Scientist: A glutamate on one of the target's strands meets all three binding loops of this nanobody. The target is a polymorphic toxin type 50 domain-containing protein from Phascolarctobacterium.

Target sequence: MIKEKLRLGEISKTINADKQNRHIMGSRGYIDGRSYLDGDLAEAQRLVDELSTTGEAVFDSSDDWKNTERVVSDKFIGTHVDNENSKETRTKAAVIVYSKTGSHIYPRKVE

Starting nanobody: QVQLVESGGGLVQPGGSLRLSCAASGFTKSDYLMTWVRQAPGKGPEWIATITILSRTFYADSTKGRFTISRDNAKNTLYLQMTSLKPEDTALYYCARRYRDSRLGRVSYYRGPGTQVTVSS

Co-folded model of the target and the binder:
């Protein structure tokens, strides 16, 4: 499914800089309290290129694809910030968010 | 139950140095991003430095090159080393830890009472 949508141009692996900057500590666009990558936009692009189509597509309760993929890297990629208590944990796990005009990637809790 | 207590402030001459400390209880500092914020009389709070759990550091332009944020994991203590102090650095200095404020739908910060830094001839 994701591979075919990429092939058809329905979604793109090209990083959307504005959305990605919301998850980069020290960028002007970082949103306080969000999980953040270890690296910059270039590292985000490298991670998406490496990890895209290697994980699990996520669907909502209506069985519609949420335009996301849960992926796991061989190495730590960033810091998860807990939504309830703001505790920070290093992680190898991430979510790729797809759209037609670009993508972004953010750290997630390892389950 | 989260408590932060700043210390190490005082009166110094321009060009002088100070090291501020922040003692924490009720949480493990190495699990949280930590910040220093200052507030001069009659002004709003000013963010000055942040340290991540991986010890990556970020500084406001006004203090970059003069201030260094660090932590000591063994002592569960946050530091702010200040050098080349100027009269405009005169302020009450706080350490802070963020938390999710569900009422506001945004992050907020636990802060201590602060430690006064006065730079004067």
């Amino acid at each position: 499914m994701i591979k075919e949508k990429l092939r058809l141009g329905e979604i793109s692996k090209t990083i959307n800089a504005d959305k990605q900057n919301r998850h980069i500590m020290g960028s002007r666009g970082y949103i306080d309290g969000r999980s953040y990558l270890d690296g910059d936009l270039a590292e985000a692009q490298r991670l998406v290129d490496e990890l895209s189509t290697t994980g699990e597509a996520v669907f909502d309760s209506s069985d519609d694809w949420k335009n996301t993929e849960r992926v796991v890297s061989d190495k730590f990629i960033g810091t998860h910030v807990d939504n309830e208590n703001s505790k920070e944990t290093r992680t190898k796990a991430a979510v790729i968010v797809y759209s037609k005009t670009g993508s972004h990637i953010y750290p997630r809790k390892v389950e | 139950q989260v408590q932060l207590v700043e210390s190490g402030g005082g009166l110094v001459q321009p060009g002088g140095s100070l090291r501020l400390s922040c003692a924490a209880s009720g949480f493990t500092k190495s699990d949280y991003l930590m910040t220093w914020v200052r507030q001069a009389p009659g002004k709003g709070p000013e963010w000055i430095a942040t340290i991540t759990i991986l010890s990556r550091t970020f500084y406001a332009d006004s203090t970059k090159g003069r201030f260094t944020i660090s932590r000591d994991n063994a002592k569960n203590t946050l530091y702010l080393q200040m050098t080349s102090l100027k009269p405009e650095d005169t302020a009450l200095y706080y350490c802070a830890r963020r938390y999710r404020d569900s009422r506001l739908g945004r992050v907020s910060y636990y802060r201590g009472p602060g430690t006064q830094v006065t730079v004067s001839s």

Colleague: That is target Glu88, numbering sequentially along each chain rather than by an antibody scheme. The complexes are computed models, and every binding outcome is a prediction, not a measurement.

Scientist: Does changing binder tyrosine 32 to glutamate, in CDR1, leave affinity intact?

Colleague: No, predicted affinity drops sharply. The tyrosine rests against target Ser86 and Lys87, and the mutant has no reliable pose. A negative charge near that lysine apparently cannot replace the ring.

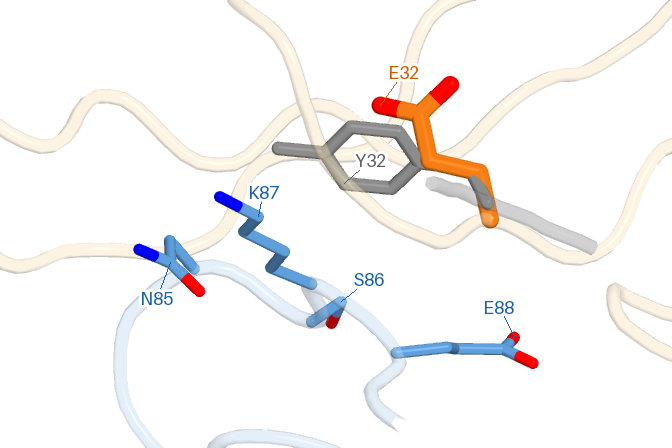
Tyrosine 32 to glutamate, overlaid on the earlier pose, with the old side chain gray, the new one orange and target residues, including Ser86 and Lys87, blue. Throughout, dashed lines are the polar contacts of just the one model drawn; the text goes by what most predictions agree on, which may be fewer bonds.

Scientist: Good or bad for binding: tyrosine 109 to histidine, in CDR3?

Colleague: Very bad, by prediction. Tyr109 hydrogen-bonds to target Asp32, while the mutant cannot be placed confidently. Histidine may be too short to reach.

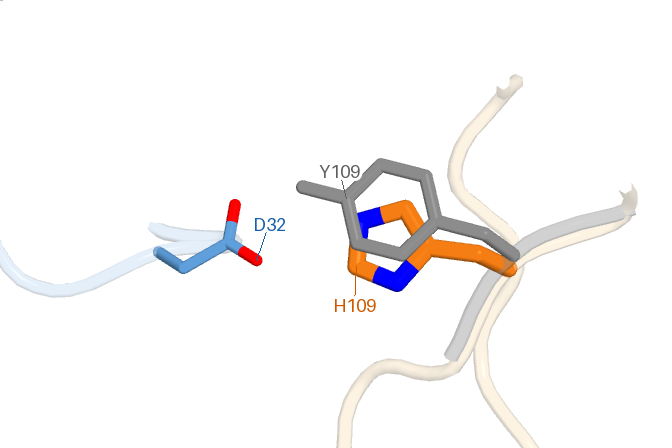
Tyrosine 109 to histidine, with target Asp32.

Scientist: Is the target bound less tightly after changing phenylalanine 58 to threonine, in CDR2?

Colleague: Yes, far less tightly in the model, with no dependable pose. The ring lies against target Met25 and Gly26, a surface that little threonine probably cannot cover.

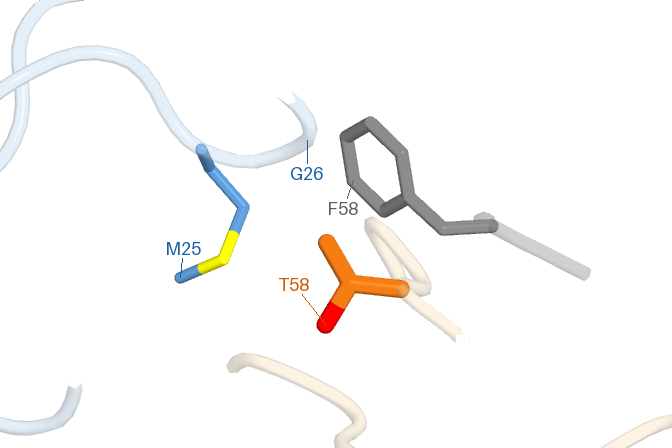
Phenylalanine 58 to threonine, with target Met25 and Gly26.

Scientist: Sort tyrosine 32 to methionine: stronger binder, weaker binder or no change.

Colleague: A much weaker predicted binder, of uncertain placement. A flexible hydrophobic chain seems a poor substitute for a flat ring against target Ser86 and Lys87.

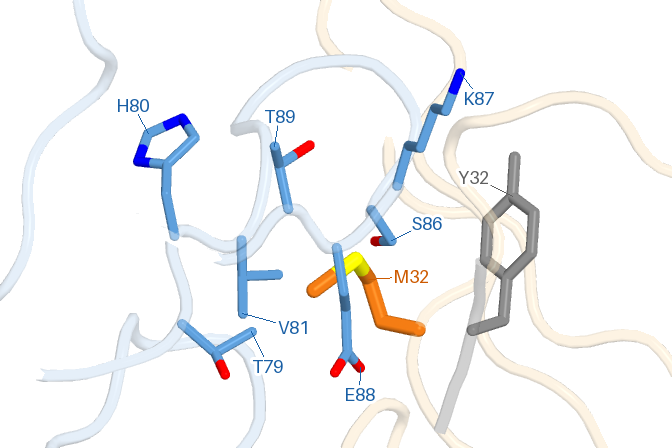
Tyrosine 32 to methionine, overlaid on the earlier pose, with target Ser86 and Lys87.

Scientist: Does the threonine 52 to arginine mutant bind less well than the current lead?

Colleague: Yes, it is expected to bind far less well. This CDR2 threonine sits against target Tyr36. No trustworthy pose emerges with arginine, which may be too bulky for the space.

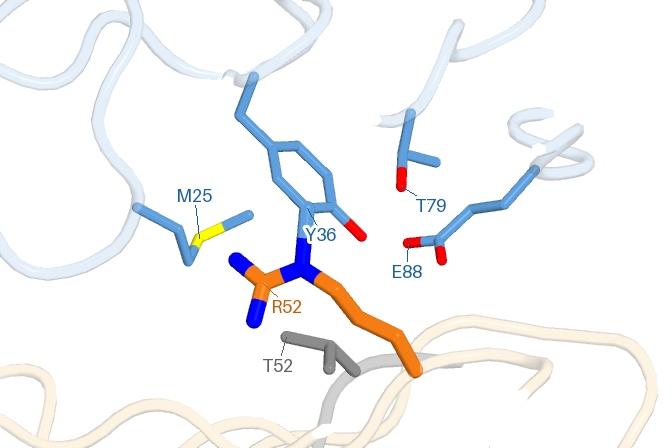
Threonine 52 to arginine, with target Met25, Tyr36, Thr79 and Glu88.

Scientist: How does binding shift, if at all, with isoleucine 53 to arginine, next door?

Colleague: Steeply downward, in the prediction. Ile53 nestles against target Thr79, Glu88 and Thr89, whereas the mutant's placement is unresolved. These strands may prefer a compact nonpolar group to a long charged one.

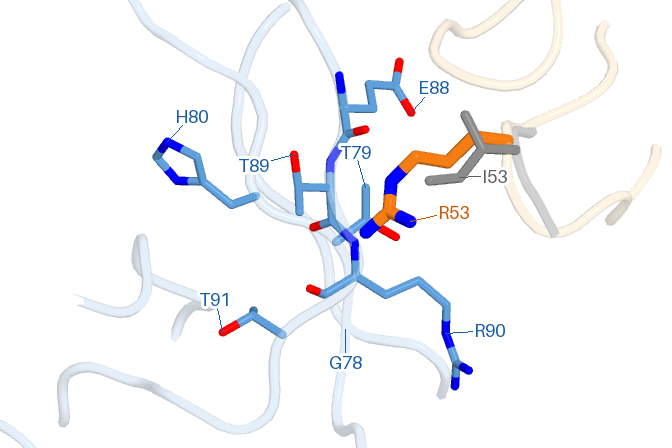
Isoleucine 53 to arginine, overlaid on the earlier pose, with target Thr79, Glu88 and Thr89.

Scientist: Does affinity survive arginine 98 to serine, in CDR3?

Colleague: No, computed affinity falls heavily. Arg98 forms salt bridges with target Asp32 and Glu88 and hydrogen-bonds to target Tyr30. Serine gives no convincing complex, presumably because it lacks both charge and reach.

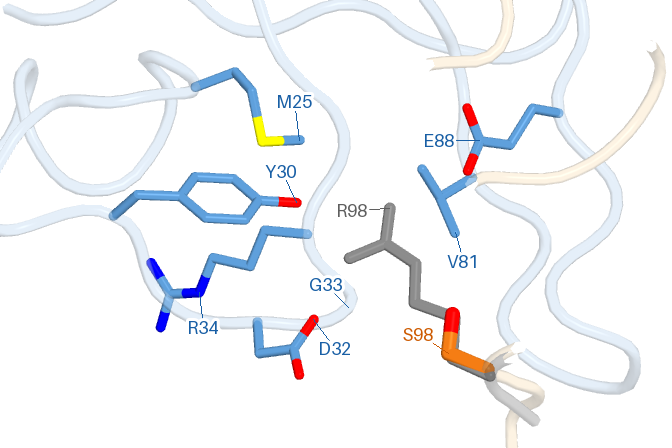
Arginine 98 to serine, overlaid on the earlier pose, with target Tyr30, Asp32 and Glu88.

Scientist: Is tyrosine 32 to threonine good or bad for binding?

Colleague: Predicted to be very bad, again without a reliable pose. Acidic, hydrophobic and small polar replacements all fall short, suggesting that target Ser86 and Lys87 favor tyrosine's broad face. The starting design remains the current lead.

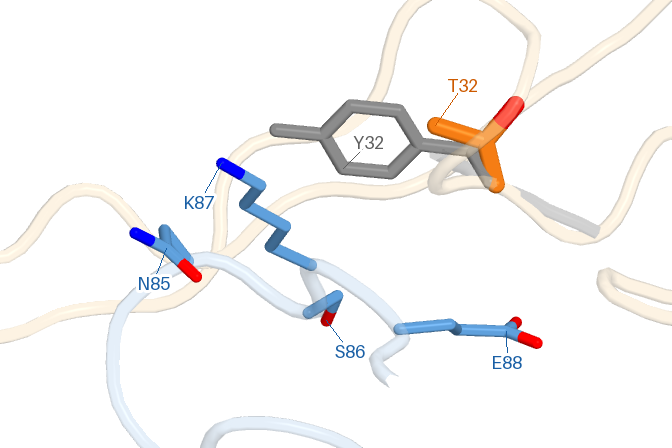
Tyrosine 32 to threonine, overlaid on the earlier pose, with target Ser86 and Lys87.

Scientist: Is the target held less tightly after leucine 54 to isoleucine together with arginine 56 to leucine, both in CDR2?

Colleague: No, more tightly by prediction, making this the current lead. Either residue at 54 leans on target Arg90. Arg56's hydrogen bond to the backbone of target Asp38 disappears, and Leu56 finds no lasting partner. The contacts don't explain the gain, and this mutant alone cannot credit either replacement.

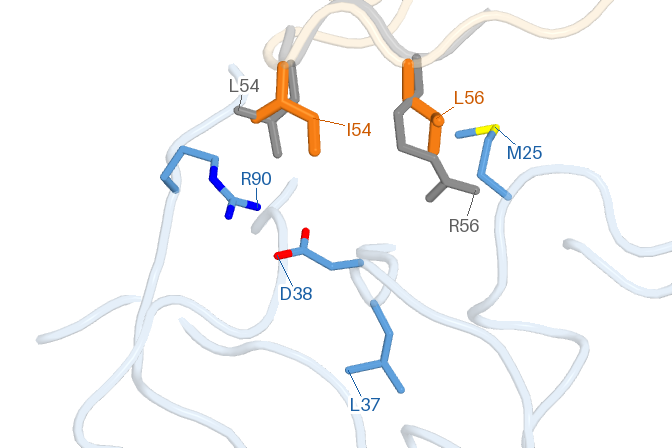
Leucine 54 to isoleucine and arginine 56 to leucine, with target Asp38 and Arg90.

Scientist: Stronger, weaker or unchanged: lysine 29 to phenylalanine, in CDR1?

Colleague: Stronger in the model, so Phe29 is kept. Neither side chain touches the target consistently, and binder Ile53 loses its contact with target Thr79. Phenylalanine might steady the loop from within, but the interface offers no explanation.

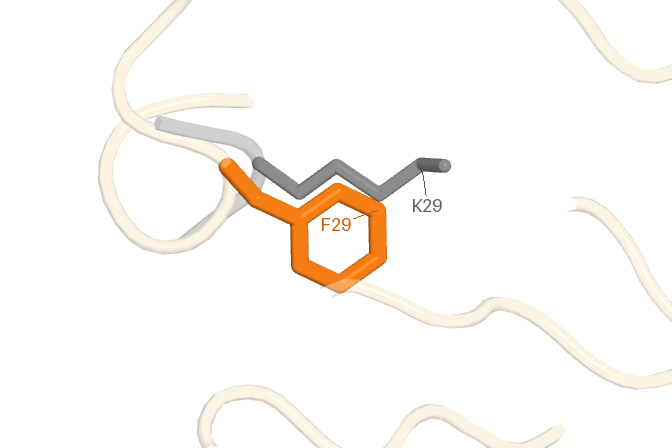
Lysine 29 to phenylalanine, with no target residue near enough to draw.

Scientist: Does returning isoleucine 54 to leucine give poorer binding than the current lead?

Colleague: Yes, predicted binding is poorer, so Ile54 stays. Both isomers contact target Arg90, but isoleucine branches closer to the backbone and may fit better. This isolates position 54 and suggests it contributes to the earlier pair's gain.

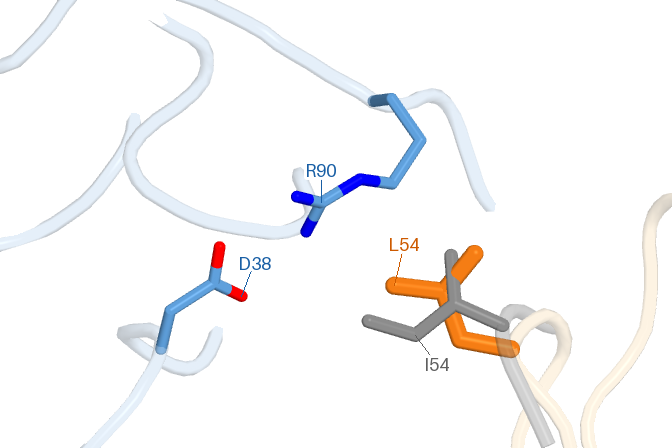
Isoleucine 54 to leucine, with target Asp38 and Arg90.

Scientist: Can you tell me how binding shifts with arginine 100 to glycine, in CDR3?

Colleague: Upward, as computed, and Gly100 joins the current lead. Arg100 lies against target Asn83 and makes a backbone hydrogen bond to Ser86, while glycine only grazes the target from Asp82 to Ser86. Its neighbors gain contacts, however. Binder Asp101 forms a backbone-to-backbone hydrogen bond with target Asn83, binder Arg103 rests on that same residue, and binder Ser102 meets target Gly33. Glycine's flexibility plausibly lets the loop settle closer.

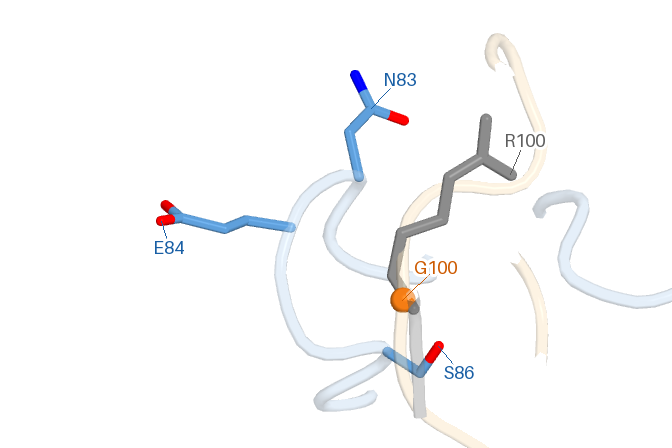
Arginine 100 to glycine, with target Asn83, Glu84 and Ser86.

Scientist: Is affinity intact after combining leucine 33 to phenylalanine, in CDR1, with isoleucine 53 to arginine?

Colleague: No, modeled affinity plunges, and neither is kept. In the current lead, Leu33 touches target Met25, and Ile53 touches target Glu88 and Arg90. The mutant has no credible pose. Arg53 alone is damaging in the starting design and could suffice here, so Phe33 cannot be judged.

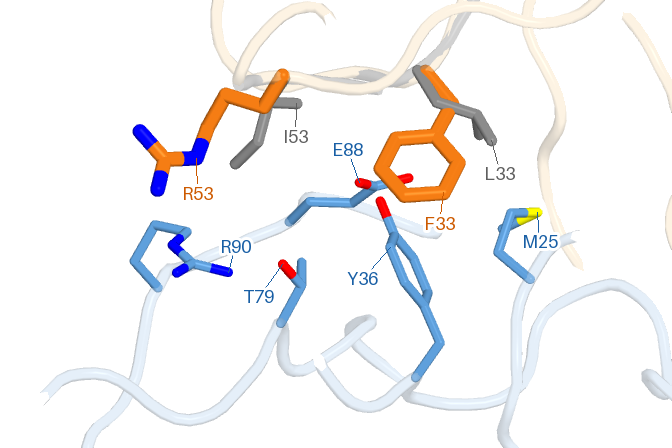
Leucine 33 to phenylalanine and isoleucine 53 to arginine, overlaid on the earlier pose, with target Met25, Glu88 and Arg90.

Scientist: Good or bad: taking leucine 56 back to arginine?

Colleague: Good for predicted binding, and this becomes the current lead. Leucine has no steady partner, whereas arginine hydrogen-bonds to the backbone of target Leu37 and Asp38. Either those bonds or the removal of a greasy group from polar surroundings could be responsible.

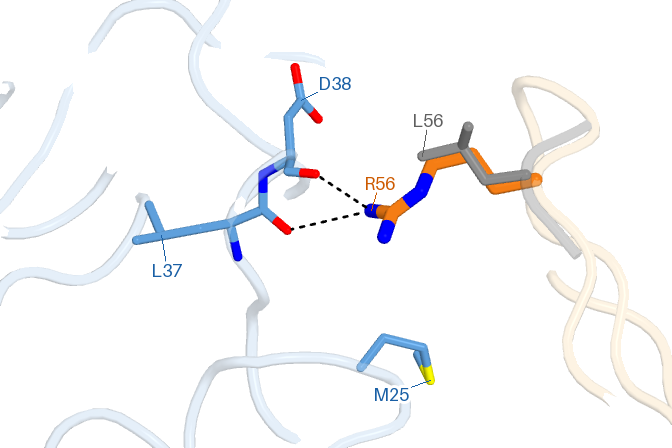
Leucine 56 to arginine, with target Leu37 and Asp38.

Scientist: Is the target bound less tightly after arginine 56 to serine?

Colleague: No, about equally tightly by prediction, and the current lead keeps Arg56. Serine gives up those hydrogen bonds. Elsewhere, binder Ile53 regains target Thr79, and binder Gly100 loses a backbone hydrogen bond that it makes with target Glu84 in the current lead. Arginine's bonds therefore look dispensable, and its advantage over leucine may simply be polarity.

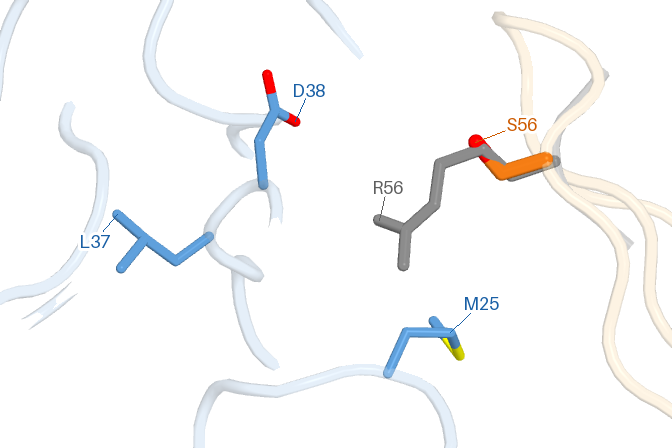
Arginine 56 to serine, with target Leu37 and Asp38.

Scientist: How would you sort tyrosine 32 to glutamate on this lead: stronger, weaker or no change?

Colleague: Predicted to be far weaker, so Tyr32 stays. It still lies against target Ser86 and Lys87, and glutamate again leaves the pose uncertain. The replacements elsewhere don't appear to ease the need for that ring.

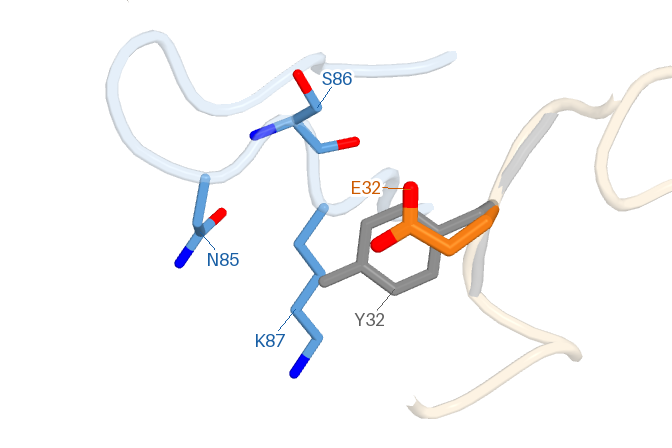
Tyrosine 32 to glutamate, with target Asn85, Ser86 and Lys87.

Scientist: Does a mutant with aspartate 31 to glycine, in CDR1, and leucine 104 to methionine, in CDR3, bind less well than the current lead?

Colleague: Yes, less well in the model, and neither is carried forward. Glycine keeps the backbone hydrogen bond to target Glu88 but loses aspartate's packing and salt bridge with target Lys87. Neither residue at 104 steadily engages the target. The lost Lys87 contacts are the likelier cause, though no mutant separates the replacements.

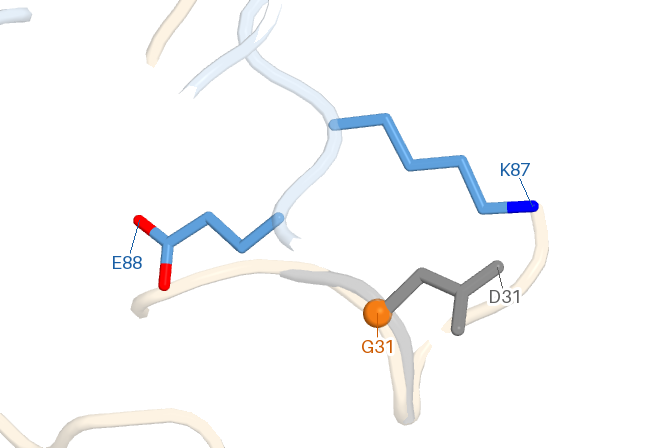
Aspartate 31 to glycine, with target Lys87 and Glu88.

Scientist: Which design ranks highest overall?

Colleague: The one carrying lysine 29 to phenylalanine, leucine 54 to isoleucine and arginine 100 to glycine. It is predicted to bind far better than the start, with a confidently modeled interface.

Its sequence: QVQLVESGGGLVQPGGSLRLSCAASGFTFSDYLMTWVRQAPGKGPEWIATITIISRTFYADSTKGRFTISRDNAKNTLYLQMTSLKPEDTALYYCARRYGDSRLGRVSYYRGPGTQVTVSS

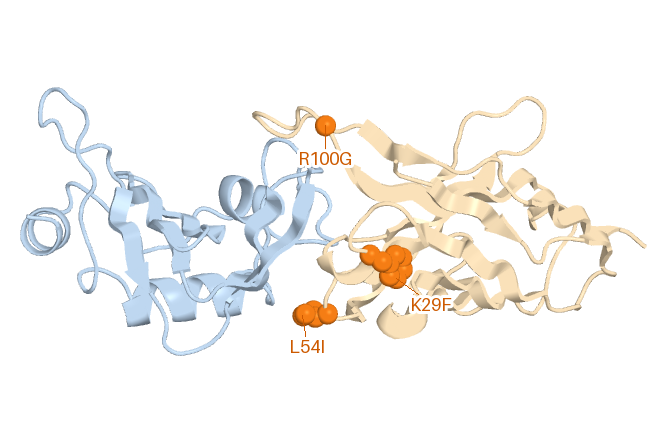
The whole final complex, with the target pale blue, the binder pale orange and the side chains that differ from the start as orange spheres.

Scientist: What does this target want from a binder?

Colleague: The predictions favor aromatic rings at binder positions 32 and 58, the first against target Ser86 and Lys87, the second against Met25 and Gly26. They favor a long, positive Arg98 between target Asp32 and Glu88, with binder Tyr109 also reaching that aspartate. Less certainly, they favor an acidic residue at 31 facing target Lys87.

In CDR2 they prefer compact, branched side chains: threonine at 52 against target Tyr36, and isoleucines at 53 and 54 along the strand bearing target Glu88 and Arg90. Phe29 seems to help indirectly, and Gly100 appears to let the CDR3 backbone pair with target Asn83 and Glu84. Position 56 accepts arginine or serine.

The predictions argue against leucine at 54 or 56, and most strongly against putting arginine at 52 or 53 or giving up the binder's Tyr32, Phe58, Arg98 or Tyr109.